The target was a DinB-like domain-containing protein from a Chloroflexota bacterium. The site was a mostly helical surface with exposed hydrophobic side chains and some acidic and polar ones among them.

Target sequence: MQETLLNNNSPITLLTIDAVKNFQLAVNSVPAPGLGGAIGRLNSVRSTILHIIDQLDCVISIISETEQSFHLNTEIETIDFHKLTSLLNFHSEKIITLCKNITNVKLTQPIQTFTPSIIPSQYNGASCEQLLSWTIAHLFIHTGEISTIAFLMGAQDITLPGKMQASLKKT

Starting binder, a 64-residue minibinder: MSLRVRNLINYLNYLKNIKRKYGDMSRKTIELIVKGLIEMVKEDEDYSDEDIEILEKAMEKVLR

Computed backbone of the complex, before any changes:
Amino acid sequence: MQETLLNNNSPITLLTIDAVKNFQLAVNSVPAPGLGGAIGRLNSVRSTILHIIDQLDCVISIISETEQSFHLNTEIETIDFHKLTSLLNFHSEKIITLCKNITNVKLTQPIQTFTPSIIPSQYNGASCEQLLSWTIAHLFIHTGEISTIAFLMGAQDITLPGKMQASLKKT
Amino acid sequence: MSLRVRNLINYLNYLKNIKRKYGDMSRKTIELIVKGLIEMVKEDEDYSDEDIEILEKAMEKVLR
């Protein structure tokens, strides 16, 4: 019963899900707007979240061979923070579901060529697994950036996202 | 050490634990992730040469 929930034994899918969830936790640690002096830092958080949404949408579309559903425009760049985090959660759920259902065969298959975008062109013709490994690294770099910004904005429990990241599989 | 560098070291320690748990099954995956991380860090002006040296030493321990 439990083994049928994993379509593969590769740790790449578990690490991708973990990376996505840790990014969401870092975003959720950002203090509410209106904690003093933080407008520039909040704009940096918004830009980073949009960047990650774009990444997730691109990766999902390439692996699933579907059309992208996210396009940056002036309306998206100015939506309120709650709507922005809801959009992040939507794309996060999509890649988590993709990871839960992807097979080992699909993971080893080459991805089709894509037009250069947020994903570096060296991944054209790479395997799905290689694309996910880049996705994990990219997510974690920006998780660290968000965690740093949250600390600078006055988050009192800033070590919680970092400790949660380090302790998810600690033993 | 900056919070940013500390968060990366915590993640590298997590990857080391994953490598220990999954052994050879995870080795290639972890190598690819670590390679991506150092490339991104080296392209970012906000990481000093000292930061990069600290991170490279930690990455060597993960890949060992």
């Amino acid at each position: 019963m439990q083994e049928t929930l994993l379509n593969n034994n590769s740790p790449i899918t578990l690490l991708t899900i973990d990376a996505v969830k840790n990014f969401q936790l870092a975003v959720n640690s950002v203090p509410a707007p209106g904690l003093g002096g933080a407008i520039g830092r909040l704009n940096s958080v918004r830009s980073t979240i949009l960047h990650i949404i774009d990444q997730l949408d691109c990766v999902i579309s390439i692996i699933s061979e579907t059309e992208q559903s996210f396009h940056l425009n002036t309306e998206i760049e100015t939506i309120d923070f709650h709507k922005l985090t809801s959009l992040l959660n939507f794309h996060s759920e999509k890649i988590i579901t993709l990871c839960k259902n992807i097979t080992n065969v699909k993971l080893t298959q080459p991805i089709q060529t894509f037009t250069p975008s947020i994903i570096p062109s060296q991944y054209n013709g790479a395997s799905c697994e290689q694309l996910l490994s880049w996705t994990i690294a990219h997510l974690f770099i920006h998780t660290g950036e968000i965690s740093t910004i949250a600390f600078l904005m006055g988050a009192q429990d800033i070590t919680l996202p970092g400790k949660m990241q380090a302790s998810l599989k600690k033993t | 050490m900056s919070l940013r560098v500390r968060n990366l070291i915590n993640y590298l320690n997590y990857l080391k634990n994953i490598k220990r748990k999954y052994g050879d099954m995870s080795r290639k995956t972890i190598e690819l992730i670590v390679k991506g991380l150092i490339e991104m860090v080296k392209e970012d002006e906000d990481y000093s040469d000292e930061d990069i040296e600290i991170l490279e030493k930690a990455m060597e321990k993960v890949l060992r």

On the target, the site took in an N-terminal stretch from N9 to D18, the pair Q122 and Y123, a helical run from E129 to F151, and P161 in a loop. The binder faced it with helices 1 and 2. All structures were computed, and every binding outcome was a prediction drawn from a modeled interface, with nothing measured. Each variant was made from the best design so far, called the parent, and compared with it.

## Variant 1: position 11

This variant carried Y to N at position 11 of the binder, and predicted affinity increased relative to the starting design. In helix 1, Y11 had rested against target F140, and the smaller N11 still did. Elsewhere, binder L15 reached F140 and binder M25 reached target P11. Removing the bulky ring may have let the helices settle closer to the target. The mutation was carried forward.

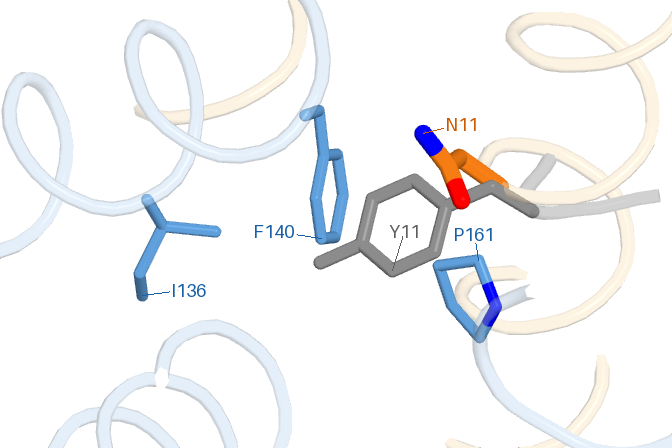
Y to N at position 11 beside target I136, F140 and P161, with the old side chain in gray, the new one in orange and target residues in blue. Here and below, any dashes link polar atoms that lie close in one sampled model; the description keeps to bonds found in a majority of the models.

## Variant 2: position 7

No effect on affinity was expected from Q replacing N at position 7. N7, in helix 1, had hydrogen-bonded to the backbone of target G144 and touched both G144 and L160. The longer Q7 only touched G144, and binder M25 lost target P11. The tie suggested that the hydrogen bond was dispensable. The parent stayed as it was.

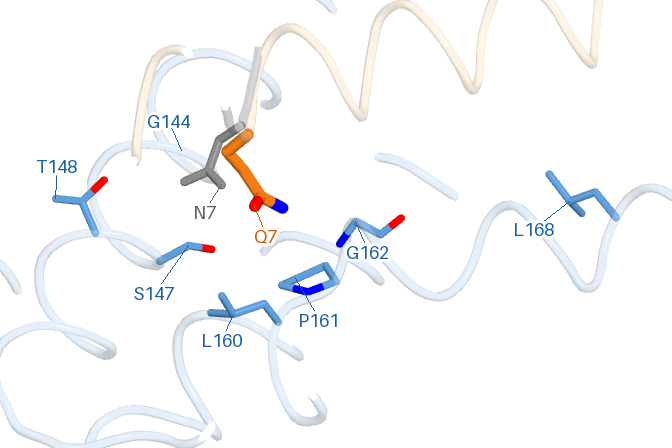
N to Q at position 7, with target G144, S147, T148 and L160.

## Variant 3: position 7

Against the parent, N to K at position 7 was predicted to give a poorer binder. K7 gave up target G144 and L160 and lay against S147. Binder R4 gained a salt bridge with target E145, while binder M25 again lost P11. Since Q7 had shed the hydrogen bond without penalty, the likelier costs were leaving G144 altogether or placing a charge beside uncharged residues. N7 was retained.

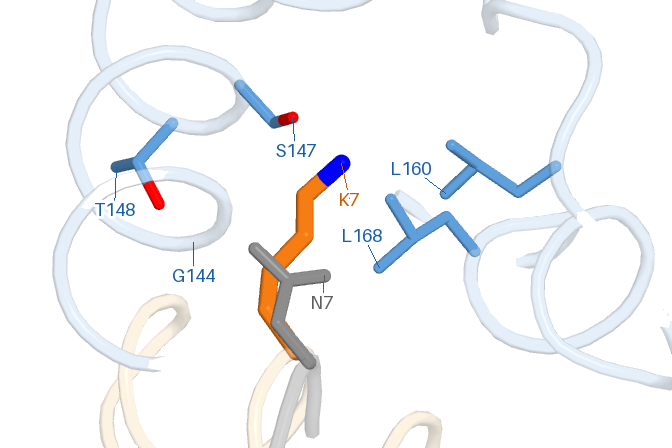
N to K at position 7, near target G144, S147 and L160.

## Variant 4: position 37

With L to Y at position 37, in helix 2, modeled affinity decreased relative to the parent. Y37 met the same target residues as L37, namely A137, F140 and I141, but the binder shifted and its L15 came away from F140. The larger, rigid ring probably fitted this hydrophobic patch only by displacing the binder. Leucine stayed.

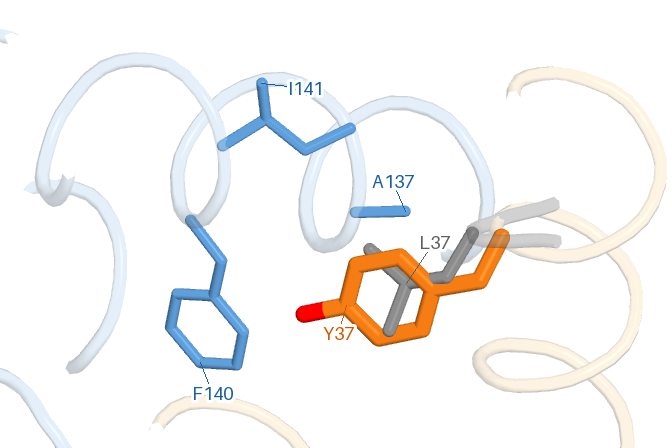
L to Y at position 37, with target A137, F140 and I141.

## Variant 5: position 3

The predicted effect of L to M at position 3 was strongly beneficial. Near the start of helix 1, L3 had touched target T148 and F151. In this model M3 touched only F151, the binder shifted, and its I33 gained target F140. Flexible, unbranched methionine suits an aromatic neighbor and may have allowed better seating overall, although the contacts alone did not account for so large a gain. This variant became the parent.

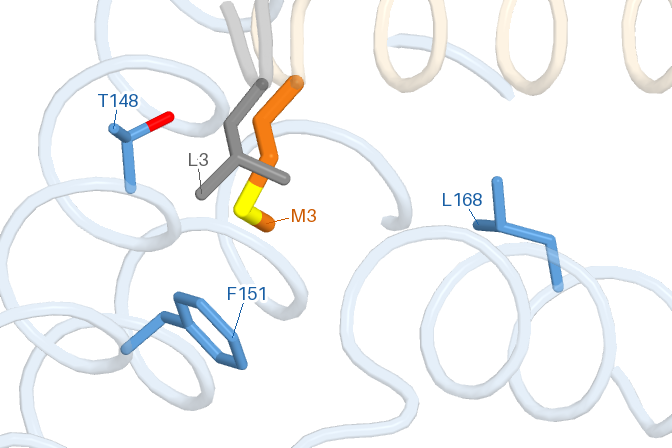
L to M at position 3, alongside target T148, F151 and L168.

## Variant 6: position 40

M to V at position 40 was predicted to leave the binder much poorer than the parent. From helix 2, M40 had spanned target W134, A137, H138 and I141, whereas V40 reached only I141. The short, branched side chain apparently left most of that surface uncovered. The mutation was dropped.

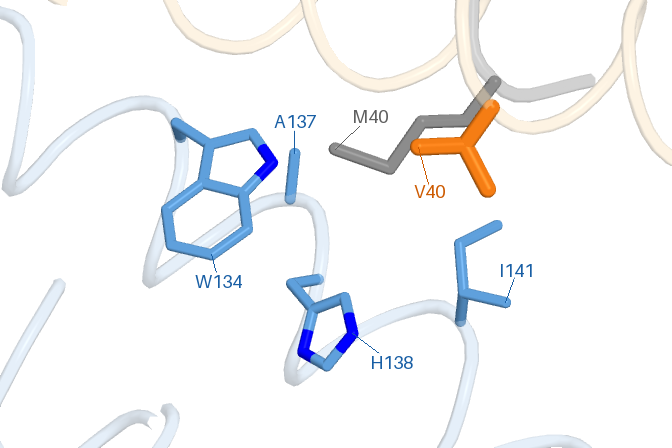
M to V at position 40, facing target W134, A137, H138 and I141.

## Variant 7: position 11

The next variant had N to G at position 11, and computed affinity fell sharply. N11 had lain against target F140, but with glycine the binder could not be placed reliably. Shrinking this residue had helped in variant 1, so there seemed to be a limit: glycine offers F140 no side chain and tends to destabilize a helix. The parent kept N11.

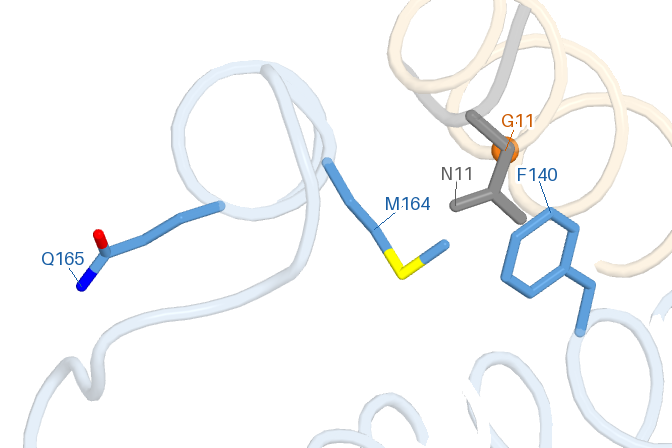
N to G at position 11, with target F140, M164 and Q165.

## Variant 8: position 29

For T to V at position 29, the modeled effect on affinity was beneficial. T29, in helix 2, had touched target I12. V29 held that contact and added one with target E129. Valine has nearly the shape of threonine with a methyl in place of the hydroxyl, which plausibly suited I12 and the aliphatic part of E129. The mutation joined M3 and N11 in the parent.

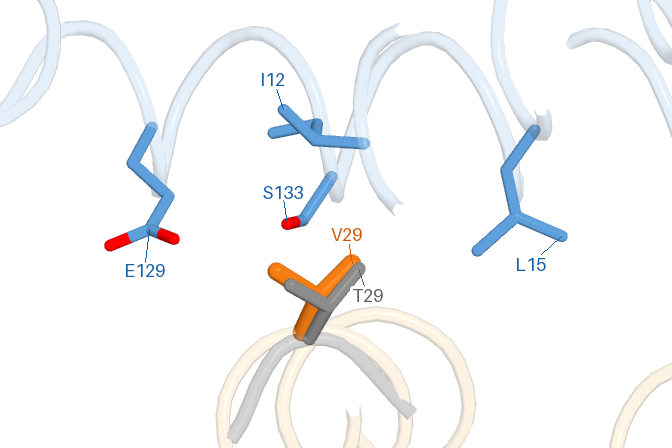
T to V at position 29, among target I12, L15, E129 and S133.

## Variant 9: position 25

Against the parent, M to E at position 25 was predicted to leave binding about unchanged. Both side chains leaned from helix 2 onto target P11, though binder E39 lost its hydrogen bond to target Q122 in the variant. Glutamate's methylene groups may have been enough for the proline, with the charge left in solvent. M25 remained.

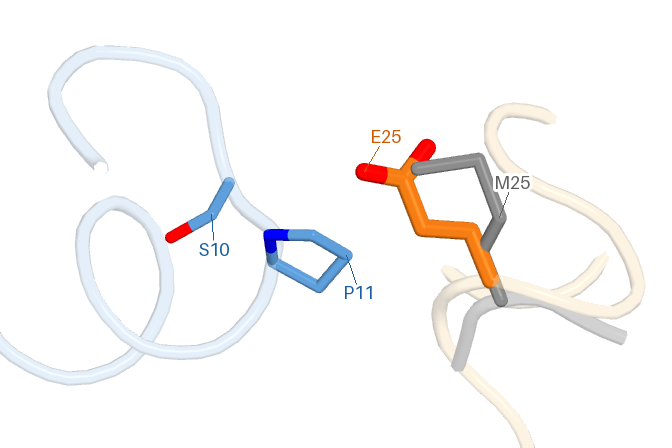
M to E at position 25, next to target S10 and P11.

## Variant 10: position 14

With Y to W at position 14, predicted affinity dropped far below the parent's. Y14, in helix 1, had covered target L15, D18 and F140 and hydrogen-bonded to D18. W14 touched the same residues plus A19 but lacked the hydrogen bond. Binder Y22, V29 and I33 also lost target P11, E129 and F140, respectively. Both the missing hydroxyl and the extra bulk probably contributed. The variant was set aside.

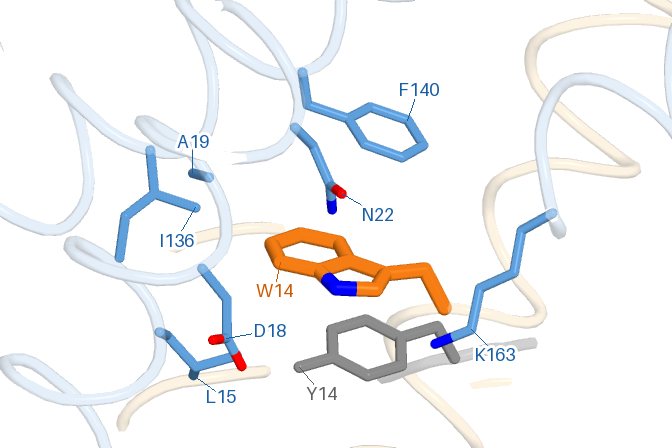
Y to W at position 14, with target L15, D18, A19 and F140.

## Variant 11: position 46

The expected effect of D to N at position 46 was essentially none. This binder loop residue had no consistent contact with the target as aspartate, and as asparagine it only grazed target R41. Its charge seemed to matter little so far out on the rim. The parent was unchanged.

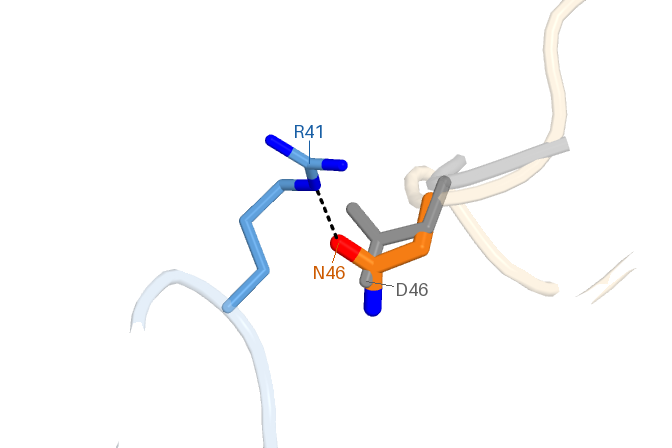
D to N at position 46, shown with target R41.

## Variant 12: position 32

L to I at position 32 was predicted to make a far poorer binder than the parent. In helix 2, both isomers lay against target Q130 and S133, but the variant lost the salt bridge from binder K28 to target E129. Branching nearer the backbone may have disturbed this part of the helix, though the local contacts did not explain the size of the drop. L32 was kept.

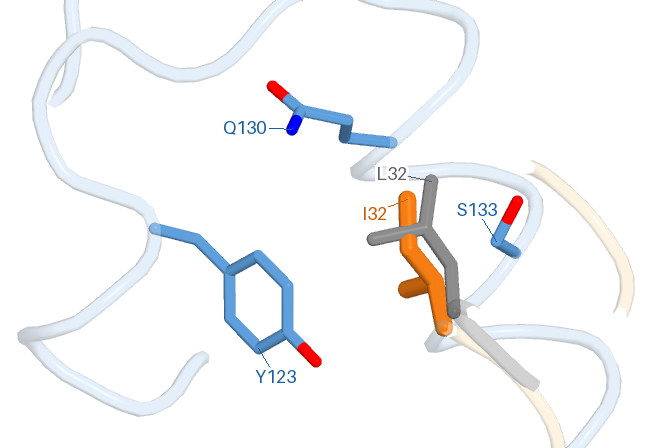
L to I at position 32, near target Y123, Q130 and S133.

## Variant 13: position 33

This variant carried I to S at position 33, and modeled affinity decreased greatly. I33 had sat in the middle of the helix 2 face, against target S133, I136, A137 and F140. With serine, no dependable binding arrangement emerged. A small polar residue presumably left a gap in the hydrophobic center of the interface. The mutation was not taken further.

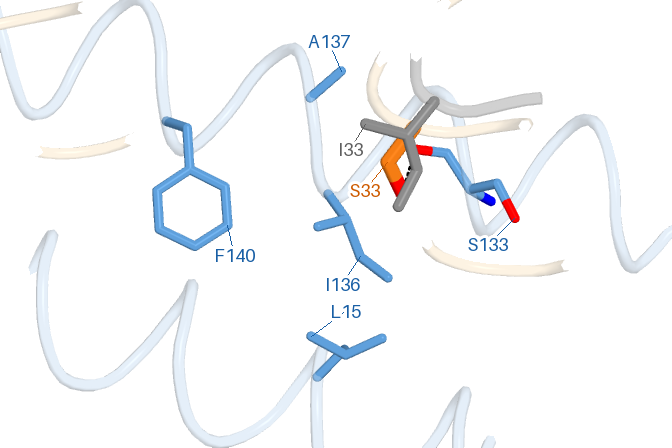
I to S at position 33, with target S133, I136, A137 and F140.

## Variant 14: position 47

The computed effect of Y to L at position 47 was strongly detrimental. Y47, in a binder loop, had only brushed target I141, and L47 made no lasting contact. Farther away, binder M25 lost target P11 and binder I33 lost F140. So light a contact hardly explained the result, and the tyrosine may instead have supported the binder's own fold. It stayed in the parent.

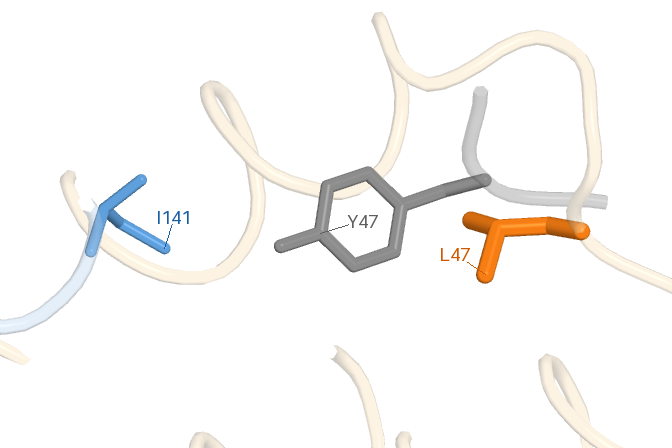
Y to L at position 47, shown with target I141.

## Variant 15: position 14

Against the parent, Y to D at position 14 was predicted to leave a much weaker binder. The model gave no trustworthy placement, so there were no new contacts to read. Aspartate removed the ring that had covered target L15 and F140, and it would probably have brought a negative charge near target D18, the former hydrogen-bond partner. The variant was discarded.

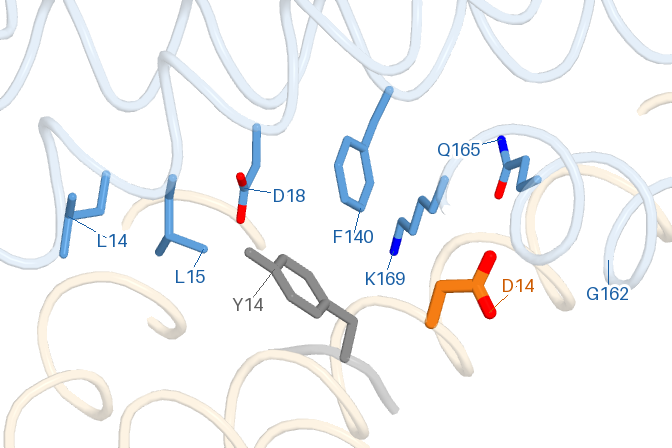
Y to D at position 14, with target L15, D18 and F140.

## Variant 16: position 14

With Y to H at position 14, predicted affinity fell steeply, and the binder's position on the target was again uncertain. Histidine is aromatic and can donate a hydrogen bond, but it is shorter and more polar than tyrosine. Taken with W and D, this suggested that the position needed both tyrosine's ring for target L15 and F140 and its reach to D18. Y14 was retained.

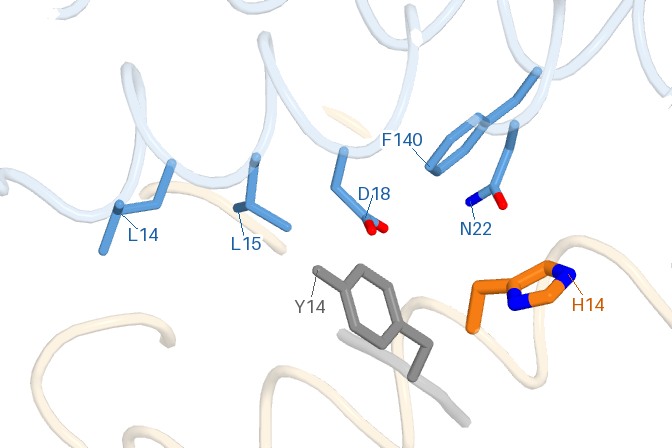
Y to H at position 14, near target L14, L15, D18 and F140.

## Variant 17: position 44

The predicted effect of D to L at position 44 was severely detrimental. D44, in a binder loop, had sat close to the like-charged target E145. L44 removed that pairing and touched target I141, but binder D46 then came near E145, and binder K28 lost its salt bridge to E129. The repulsion seemed simply to have moved, and aspartate may also have helped shape the loop. The parent kept D44.

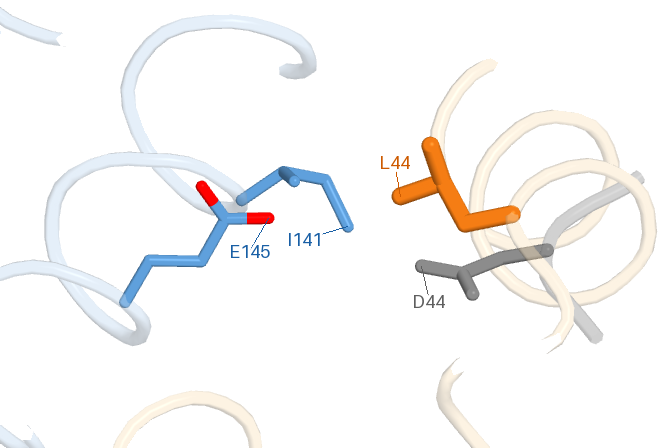
D to L at position 44, beside target I141 and E145.

## Variant 18: position 40

M to W at position 40 was predicted to leave the binder far poorer than the parent. W40 kept target H138 and I141 and added H142, but it gave up W134 and A137, and binder Y14 lost target F140. Valine had also missed W134 and A137, which suggested that reaching them took a long, flexible side chain. Methionine stayed.

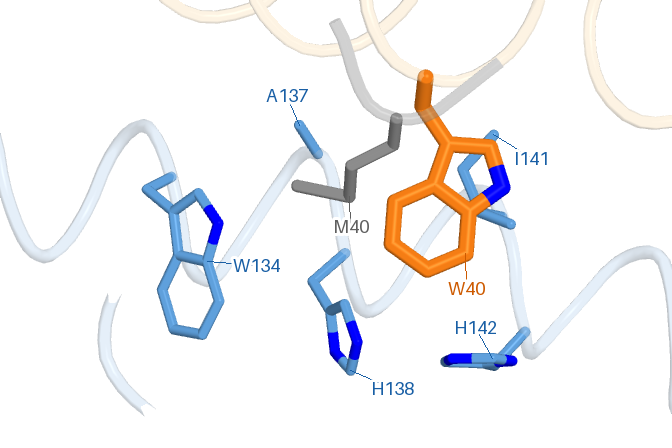
M to W at position 40, with target W134, A137, H138, I141 and H142.

## The final design

The best design overall was variant 8, which combined L to M at position 3, Y to N at position 11 and T to V at position 29. It was predicted to bind far better than the starting design, and its interface was modeled with confidence. In that model, binder M3 touched both T148 and F151 of the target, and binder R4 formed a salt bridge with target E145.

Final sequence: MSMRVRNLINNLNYLKNIKRKYGDMSRKVIELIVKGLIEMVKEDEDYSDEDIEILEKAMEKVLR

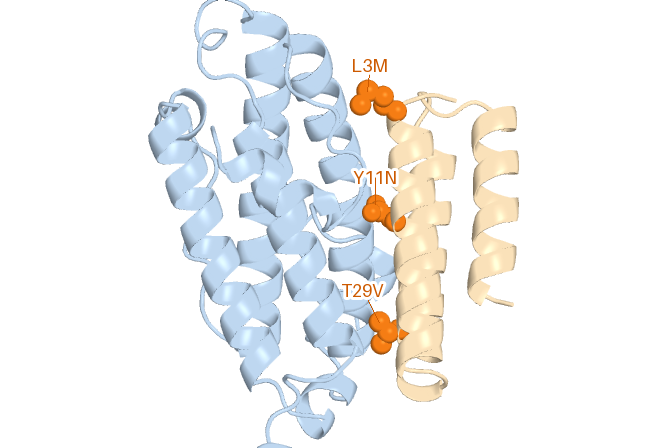
The whole final complex, with the target in pale blue, the binder in pale orange and the side chains that differed from the start as orange spheres.

## What the target wanted

The predictions favored close hydrophobic coverage of target A137, F140 and I141, with side chains of the right shape. On binder helix 2, that meant isoleucine at 33, leucine at 37 and a long, flexible methionine at 40 reaching across to target W134. They also favored valine at 29 against target I12 and leucine at 32 against Q130 and S133.

On binder helix 1, they favored methionine at 3 beside target F151, a neutral amide at 7 against G144, a modest side chain such as asparagine at 11 against F140, and tyrosine at 14 to pair hydrophobic contact with a hydrogen bond to D18. Binder positions 25 and 46 each tolerated a change of charge.

The predictions argued against larger rings at binder positions 14, 37 and 40, against cutting back to small side chains at 11, 14, 33 or 40, and against lysine at 7. They also favored leaving binder L32, D44 and Y47 alone, since even an isomer swap or a loop mutation that looked harmless carried a large modeled cost.